Nanobody design against a bacterial heavy-metal-associated domain protein

The target is a bacterial protein containing a heavy-metal-associated domain, and the sequence used may be just one domain of it. The site is a helical surface, formed by a stretch near the N-terminus and another near the C-terminus, that mixes hydrophobic side chains with polar and charged ones.

Target sequence: MNDTALKNKVIQTLLDIIPHLEIAHHIPGRIRLRISFSGIESLQGVDLGNHVNQIPGILSVRVNALALSAVVEYDPERLDPGLWEALAGLKDRPEQTKEVVDRLLALWG

Starting nanobody: QVQLQESGGGLVQAGGSLRLSCAVSGITFSDYIMYWYRQAPGKQRELVAIILTSGSTNYADSAKGRFTISRDNTKNTVYLQMDNLKPEDTAVYYCNAWQLGDDYWGQGTQVTVSS

Predicted structure:
Amino acid sequence: MNDTALKNKVIQTLLDIIPHLEIAHHIPGRIRLRISFSGIESLQGVDLGNHVNQIPGILSVRVNALALSAVVEYDPERLDPGLWEALAGLKDRPEQTKEVVDRLLALWG
Amino acid sequence: QVQLQESGGGLVQAGGSLRLSCAVSGITFSDYIMYWYRQAPGKQRELVAIILTSGSTNYADSAKGRFTISRDNTKNTVYLQMDNLKPEDTAVYYCNAWQLGDDYWGQGTQVTVSS
């Protein structure tokens, strides 16, 4: 997969799964996500850890499918903690989608 | 050459309905996220609706419950069904096709809602 195609895949996967995720706990460098019951079907066949690990600054992703949760550890010097809050908020502020995606793409830059 | 052609706009009475279409050529339509935006006179362009390549949708608050975005990848067309129209919905409506590296806009179609 070329670099542009990979970035597009990551972006579209994130946008598709975000409505099914909630931030359960977030401190700089570590975020715990909860997956809604409605989201389980939408996530079938999606390798969440694989797509999220492609984002610069991500250190680890641990998914617990039985507990409907994931923990992401990241470098807050590289990946601004506010970007995670902005991504999680897109289900409620869809007008910010292009701006937030631009911030995400700047990580590869 | 990439073309996005909106249609279906016009004059409608308050409470009425319109269906906007945007026919797209020159790209692999199924790879693009599709958006509807609108711009009323003297106001900033604002998002109306988004439809992802997966078919998942989202709406600005002003459109929720009244407008429905849909896409038909076999016809390379995105639609906006607008129901229960209000004078505040009067604007030029634009379709937009987006993926990384590509941000294409249509020329817009006028929707005017009379009281």
């Amino acid at each position: 997969m070329n670099d542009t195609a990979l970035k597009n895949k990551v972006i579209q996967t994130l946008l598709d799964i975000i409505p099914h995720l909630e931030i359960a706990h977030h401190i700089p460098g570590r975020i715990r996500l909860r997956i809604s019951f409605s989201g389980i079907e939408s996530l079938q066949g999606v390798d969440l850890g694989n797509h999220v690990n492609q984002i610069p600054g991500i250190l680890s992703v641990r998914v617990n499918a039985l507990a409907l949760s994931a923990v992401v550890e990241y470098d807050p010097e590289r990946l601004d903690p506010g970007l995670w809050e902005a991504l999680a908020g897109l289900k409620d502020r869809p007008e910010q989608t292009k701006e937030v995606v631009d911030r995400l793409l700047a990580l590869w830059g | 050459q990439v073309q996005l052609q909106e249609s279906g706009g016009g004059l409608v009475q308050a409470g009425g309905s319109l269906r906007l279409s945007c026919a797209v050529s020159g790209i692999t339509f199924s790879d693009y996220i599709m958006y509807w935006y609108r711009q009323a006179p003297g106001k900033q362009r604002e998002l109306v609706a988004i439809i992802l390549t997966s078919g998942s949708t989202n709406y600005a608050d002003s459109a929720k419950g009244r407008f429905t975005i849909s896409r038909d990848n076999t016809k390379n067309t995105v639609y906006l069904q607008m129901d229960n129209l209000k004078p505040e919905d009067t604007a030029v409506y634009y379709c937009n096709a987006w993926q990384l590296g590509d941000d294409y806009w249509g020329q817009g179609t006028q929707v005017t809602v009379s009281s």

Residues are numbered sequentially along each chain, not by an antibody scheme. Every structure and every effect on binding described here comes from computational prediction, with nothing measured.

In the starting model, the nanobody's CDR1 and CDR2 meet target Gln12, Leu15 and Asp16, while CDR2 and framework Leu47 rest against the region around target Pro94. CDR3 reaches from target Thr4 and Asn8 across to target Lys98, Val101 and Leu105. Each round makes its substitutions in the working design, the best nanobody so far, and is judged against it.

1. With leucine in place of Ile33 in CDR1 and valine in place of Asn96 in CDR3, predicted binding is sharply reduced. Ile33 packs against target Gln12 and Asn96 hydrogen-bonds to target Lys98, but the variant has no reliable bound structure. Valine cannot accept that hydrogen bond, which may matter more than the exchange of isomers at 33.

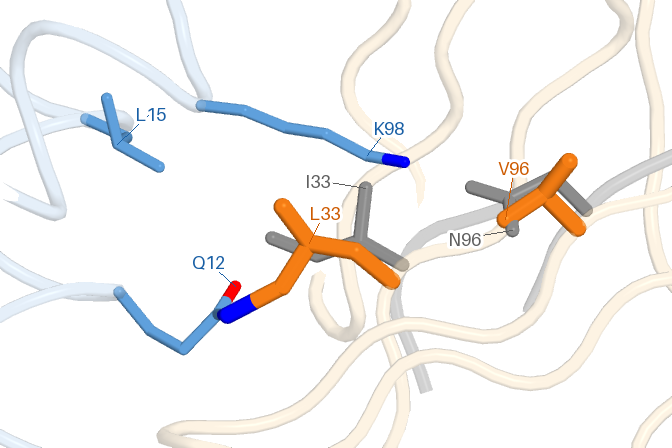
Leucine for Ile33 and valine for Asn96 near target Gln12, Leu15 and Lys98, with old side chains gray, new ones orange and target residues blue. Only one of the repeated predictions is pictured each time, with dashes for its possible hydrogen bonds; the text counts only contacts that most of the models share.

2. Tyrosine in place of Ile33, together with glycine in place of Asn96, underperforms badly in silico. Again the complex cannot be modelled with confidence. Glycine removes the amide that meets target Lys98, and tyrosine adds bulk beside target Gln12, so either could be responsible.

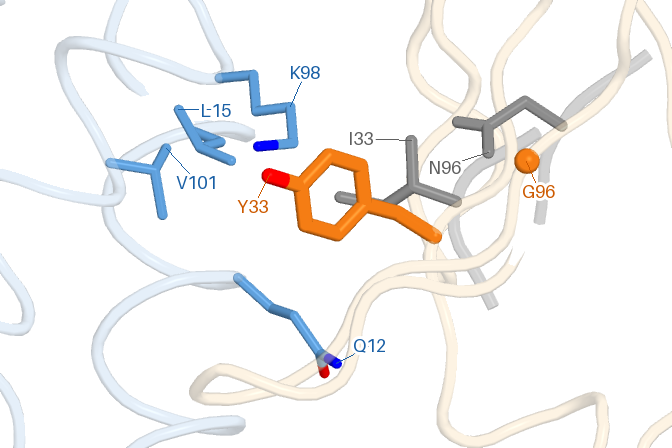
Tyrosine for Ile33 and glycine for Asn96, with target Gln12, Leu15, Lys98 and Val101.

3. Methionine goes in place of Ile33 and tyrosine in place of Trp98 in CDR3, and predicted binding is essentially unchanged. The flexible methionine keeps target Gln12 and reaches Leu15. Like the tryptophan, tyrosine packs against target Lys98 and Val101, but it trades contact with target Ile11 for a hydrogen bond to target Asp102. The backbone of nanobody Asp31 loses its bond to target Gln12. Gains and losses seem to cancel, and neither substitution is kept.

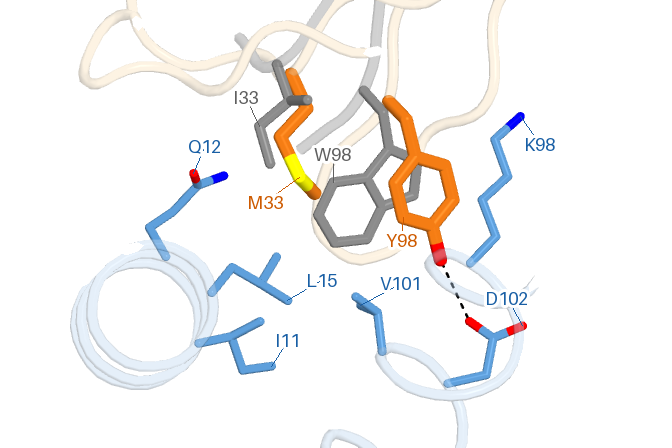
Tyrosine for Trp98 and methionine for Ile33, with target Ile11, Gln12, Leu15, Lys98, Val101 and Asp102.

4. The variant with aspartate in place of Thr53 in CDR2 and asparagine in place of Asp103 in CDR3 is expected to be a much weaker binder. Thr53 packs against and hydrogen-bonds to target Gln12, and Asp103 forms a salt bridge with target Lys98. Asparagine has nearly the shape of aspartate without its charge, which could explain why no dependable complex emerges, though the new charge at 53 may contribute.

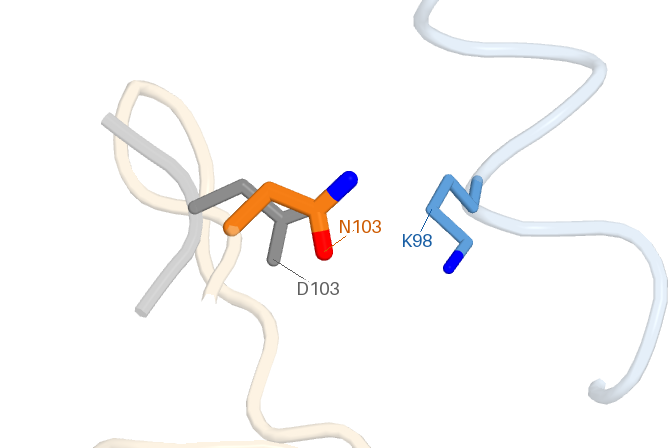
Asparagine for Asp103, with target Lys98.

5. Predicted binding is greatly reduced by phenylalanine in place of Ile33 with aspartate in place of Ile50 in CDR2. The variant's placement on the target is uncertain. Ile50 lies against target Pro94 and Thr97, where a carboxylate would probably shed water without finding a compensating charge, and the ring at 33 may also crowd target Gln12.

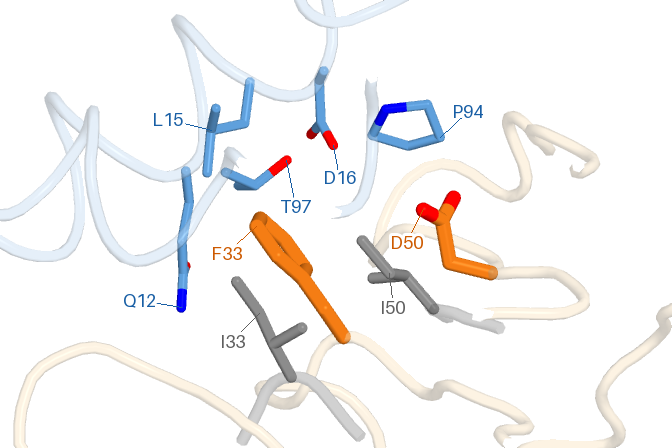
Phenylalanine for Ile33 and aspartate for Ile50, with target Gln12, Leu15, Asp16, Pro94 and Thr97.

6. Glutamate in place of Asp31 in CDR1 and leucine in place of Ile50 leave predicted binding about the same. Position 31 loses its backbone bond to target Gln12, leucine only grazes target Pro94 and Thr97, and nanobody Trp98 slips off target Ile11. These contacts can apparently loosen at little cost, but the working design stands.

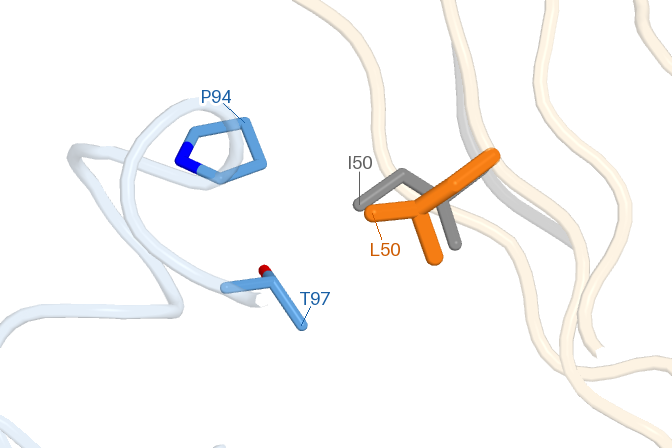
Leucine for Ile50, with target Pro94 and Thr97.

7. With lysine in place of Tyr35 in CDR1 and asparagine in place of Asp103, the nanobody underperforms by a wide margin in silico. Both original residues engage target Lys98, the tyrosine by packing and the aspartate by charge. The pair removes an attraction and introduces a likely repulsion, and no trustworthy binding mode remains.

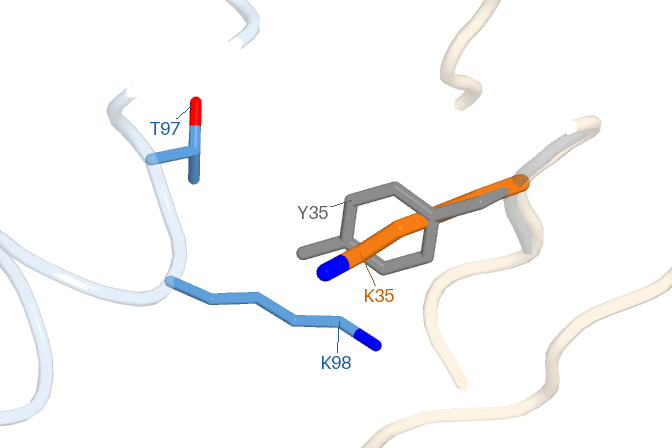
Lysine for Tyr35, with the variant superposed on the earlier design's pose beside target Thr97 and Lys98.

8. Aspartate in place of Ile33 and alanine in place of Leu52 in CDR2 give what is expected to be a far weaker binder. Ile33 and Leu52 together cover target Gln12, Leu15 and Asp16, and the variant finds no convincing position. Alanine probably leaves target Leu15 uncovered, while aspartate brings a negative charge toward target Asp16.

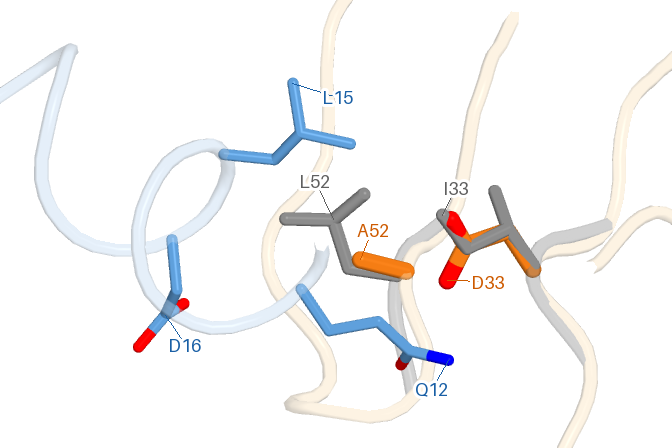
Alanine for Leu52 and aspartate for Ile33, superposed on the earlier design's pose beside target Gln12, Leu15 and Asp16.

9. Asparagine in place of Thr53, combined with methionine in place of Gln99 in CDR3, outperforms the working design in silico. Asn53 still packs against target Gln12, now hydrogen-bonding through its backbone. Where the glutamine scarcely reached target Asn8, methionine packs against it. Nanobody Leu100 exchanges its backbone bond to that asparagine for packing, and Trp98 leaves target Ile11. Closer packing around target Asn8 is a plausible source of the gain, though the substitutions are not separated. Both enter the working design.

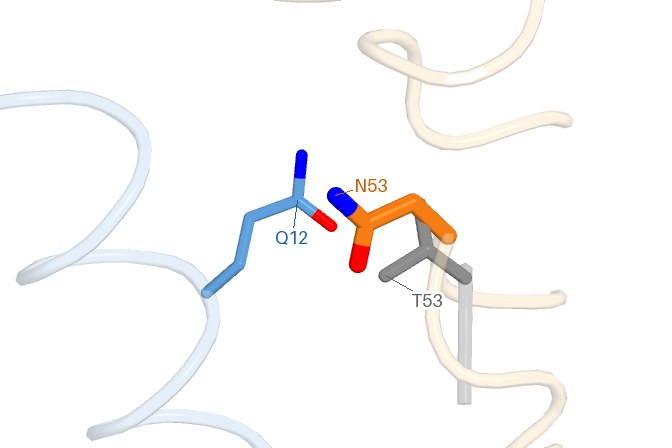
Asparagine for Thr53, with target Gln12.

10. Predicted binding is reduced with tyrosine in place of Ile33 and glycine in place of Leu100 in CDR3. The leucine spans target Thr4, Lys7, Asn8 and Leu105, whereas glycine only brushes target Asp102 and Leu105. Tyrosine packs against target Leu15 instead of Gln12, and the contacts of nanobody Asp31 with target Gln12 and of Leu52 with target Asp16 disappear. Losing the leucine's nonpolar surface probably hurts. A complex still forms with Tyr33, which points suspicion in round 2 toward the loss of Asn96.

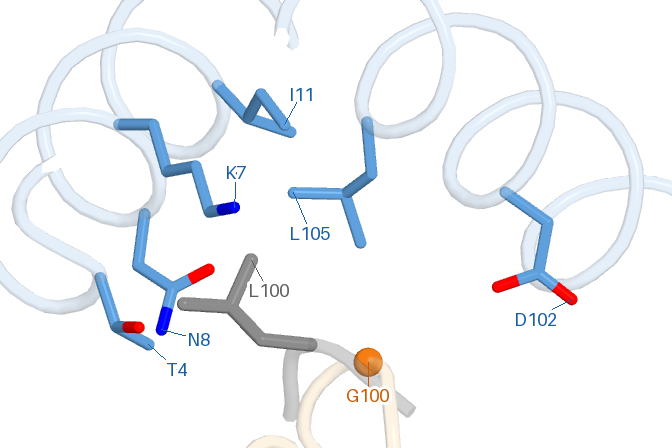
Glycine for Leu100, with target Thr4, Lys7, Asn8, Ile11, Asp102 and Leu105.

11. Tyrosine in place of both Trp98 and Asp103 underperforms severely in silico. Tyr98 makes the same contacts as in round 3, but Tyr103 has only a glancing contact with target Lys98 where the salt bridge was. Nanobody Asn58 also loses its bond to the backbone of target Lys91. Since Tyr98 was tolerated earlier, the missing carboxylate is the likelier cause.

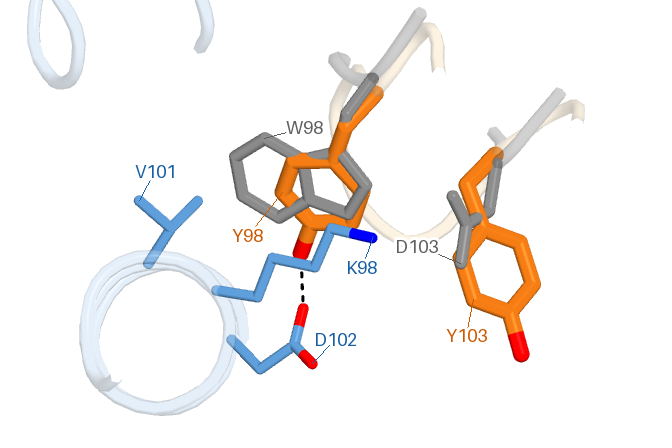
Tyrosine for both Trp98 and Asp103, with target Lys98, Val101 and Asp102.

12. With threonine in place of Ile33 and alanine in place of Tyr35, predicted binding is effectively unchanged. Threonine hydrogen-bonds to target Gln12 where isoleucine packed, and alanine gives up the contact with target Lys98. Nanobody Ile50 and Trp98 settle against target Thr97, while Ile50 leaves target Pro94 and Asp31 releases target Gln12. The ring at 35 thus looks dispensable, although this pair is not adopted.

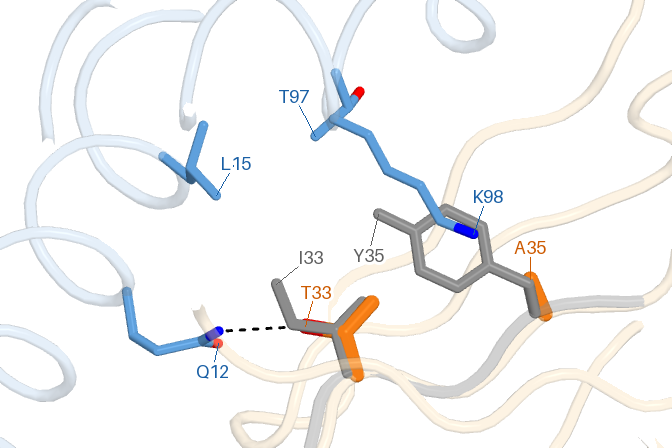
Threonine for Ile33 and alanine for Tyr35, with target Gln12, Leu15, Thr97 and Lys98.

13. Putting threonine back in place of Asn53, with valine in place of Trp98, is expected to yield a weaker binder. Threonine adds a side-chain hydrogen bond to target Gln12, but valine hardly reaches target Lys98 and loses Val101. Nanobody Tyr37, Ile50 and Leu100 pick up new packing, while Asp31 and Asn58 lose hydrogen bonds and Leu100 leaves target Thr4. Most likely, valine is too small to stand in for an aromatic ring.

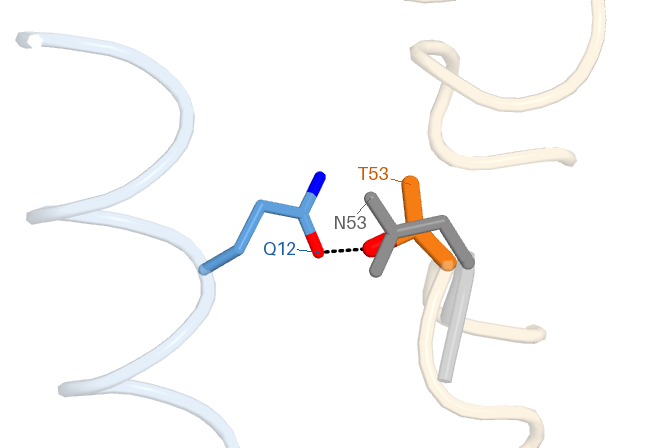
Threonine for Asn53, with target Gln12.

14. Predicted binding is improved by isoleucine in place of Tyr35 together with tyrosine in place of Trp98. Tyr98 preserves the packing against target Lys98 and Val101 and adds a hydrogen bond to target Asp102. Isoleucine makes little contact with target Lys98, but framework Tyr37 now packs there, and Ile50 shifts from target Pro94 to Thr97. Smaller side chains may let the surfaces settle together. Tyr98 brought no net gain alongside Met33, so the credit belongs to the pair, and both are carried forward.

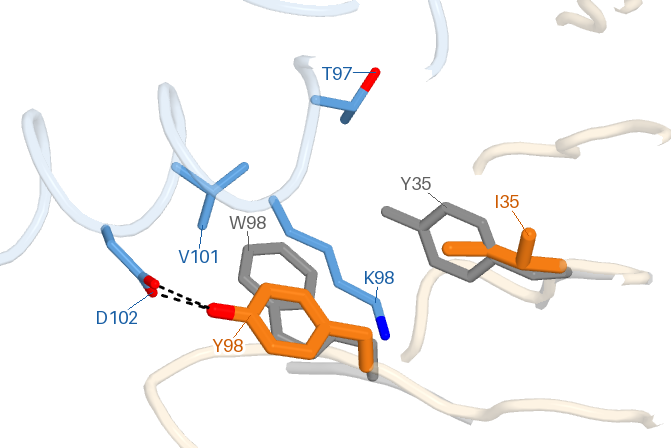
Tyrosine for Trp98 and isoleucine for Tyr35, with target Thr97, Lys98, Val101 and Asp102.

15. A nanobody with tryptophan in place of Ile35 and lysine in place of Asp103 is expected to be a much weaker binder. Its bound arrangement cannot be predicted reliably. Lysine sets a like charge opposite target Lys98 where the salt bridge was, and the large indole may crowd the same spot.

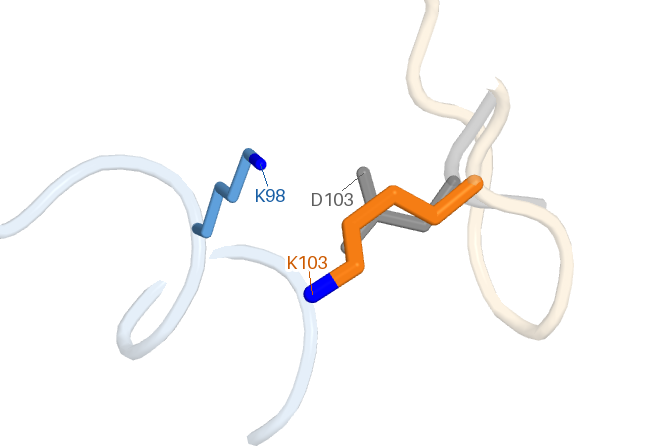
Lysine for Asp103, with the variant superposed on the earlier design's pose beside target Lys98.

16. Tyrosine in place of Asp31 and tryptophan in place of Asn58 in CDR2 leave predicted binding roughly unchanged. Asn58 hydrogen-bonds to the backbone of target Leu90 and Lys91 and touches Pro94, whereas tryptophan spreads over target Leu15, Pro19, Leu90, Pro94 and Thr97. Position 31 keeps its backbone bond to target Gln12 but not to Asn8. Nanobody Met99 also leaves target Asn8, and Ile50 regains target Pro94. The broader packing seems only to repay what is lost, so the working design stays.

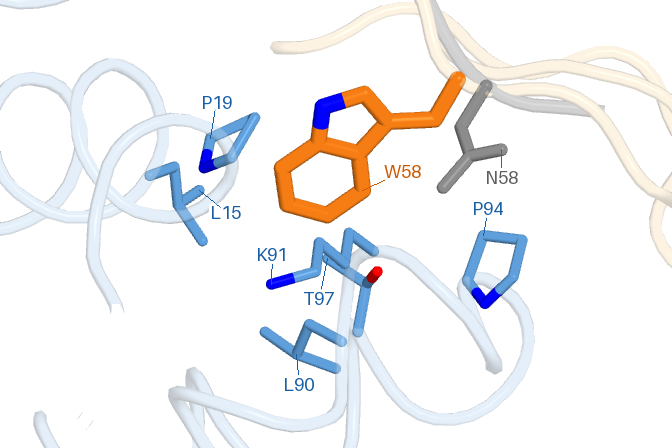
Tryptophan for Asn58, with target Leu15, Pro19, Leu90, Lys91, Pro94 and Thr97.

17. With arginine in place of Asn58 and phenylalanine in place of Tyr98, predicted binding is again about level. Arginine abandons the asparagine's partners, hydrogen-bonding to the backbone of target Leu15 and packing against Pro19, while Ile50 returns to target Pro94. Phenylalanine retains target Lys98 and Val101 but cannot bond to target Asp102, suggesting that the ring matters more than the hydroxyl. Neither substitution is retained.

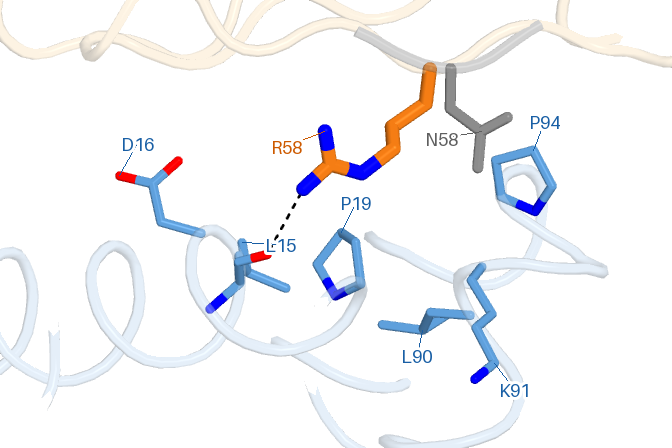
Arginine for Asn58, with target Leu15, Asp16, Pro19, Leu90, Lys91 and Pro94.

18. Threonine in place of Asn53 and arginine in place of the nanobody's own Asp102 in CDR3 outperform the working design in silico. Where asparagine offered only a backbone bond to target Gln12, threonine packs and bonds through its side chain. Nanobody Ile33 packs against that glutamine again, though Asp31 loses it and Leu52 leaves target Asp16. The old aspartate had no stable target contact and arginine merely skims target Thr4, so contacts say little about its role. Both substitutions are kept.

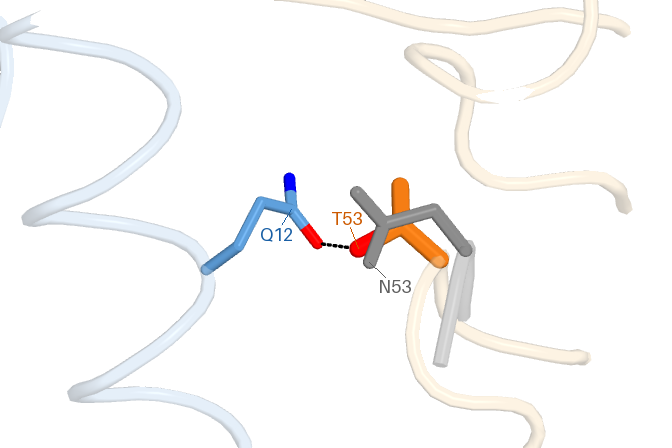
Threonine for Asn53, with target Gln12.

19. Predicted binding is drastically reduced with glutamate in place of Asp31 and lysine in place of Asp103. Asp31 had a backbone bond to target Asn8 and Asp103 its salt bridge to target Lys98, and the variant yields no credible complex. Glu31 was tolerated in round 6, so the charge reversal is the probable cause.

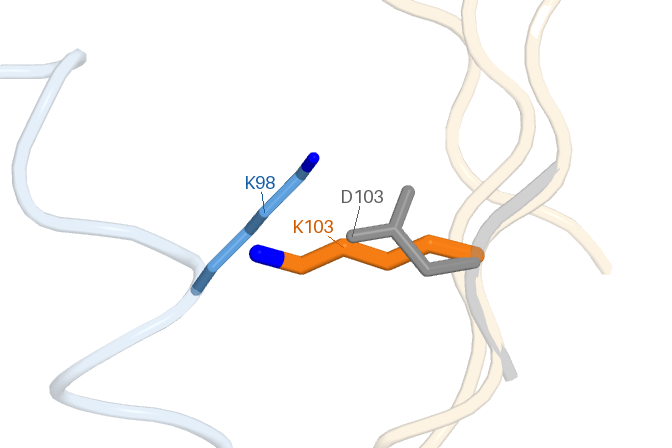
Lysine for Asp103, with the variant superposed on the earlier design's pose beside target Lys98.

The best design overall is that of round 18, which has a confidently modelled interface and far outperforms the starting nanobody in silico. It carries isoleucine in place of Tyr35, tyrosine in place of Trp98, methionine in place of Gln99 and arginine in place of Asp102, with position 53 back to threonine.

Final nanobody: QVQLQESGGGLVQAGGSLRLSCAVSGITFSDYIMIWYRQAPGKQRELVAIILTSGSTNYADSAKGRFTISRDNTKNTVYLQMDNLKPEDTAVYYCNAYMLGRDYWGQGTQVTVSS

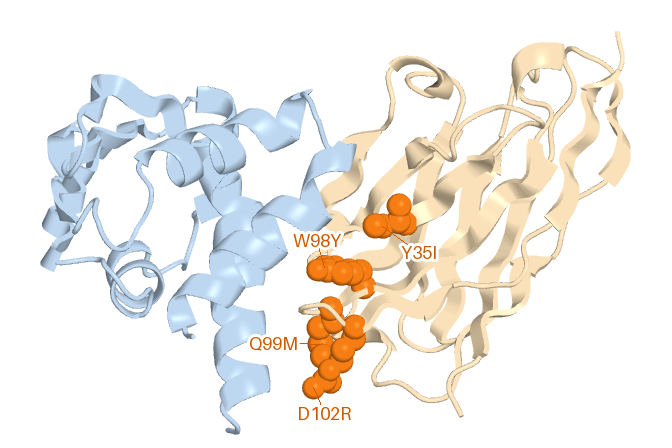
The whole final complex, with the target pale blue, the nanobody pale orange and side chains that differ from the start as orange spheres.

Above all, the predictions favor a binder built around target Lys98. The nanobody supplies a carboxylate at 103, an amide at 96, framework Tyr37 and an aromatic ring at 98, which also covers target Val101 and, as tyrosine, bonds to target Asp102. Every variant lacking Asp103 or Asn96 has greatly reduced predicted binding, although each carries a second substitution.

Around this core, the models favor nonpolar side chains at nanobody 99 and 100 against target Asn8 and Leu105, at 52 against target Leu15, and at 47 and 50 along target Glu95, Pro94 and Thr97. Target Gln12 suits a medium-sized uncharged residue at 33 and threonine or asparagine at 53, while nanobody Ser54 and Ser56, never varied, hydrogen-bond to target Asp16. Positions 31 and 58 are permissive, and 35 does not need a ring. The choices to avoid, judging from these paired substitutions, are a neutral or positive residue at 103, loss of the amide at 96, lysine at 35, aspartate at 33, 50 or 53, and small side chains at 52, 98 or 100.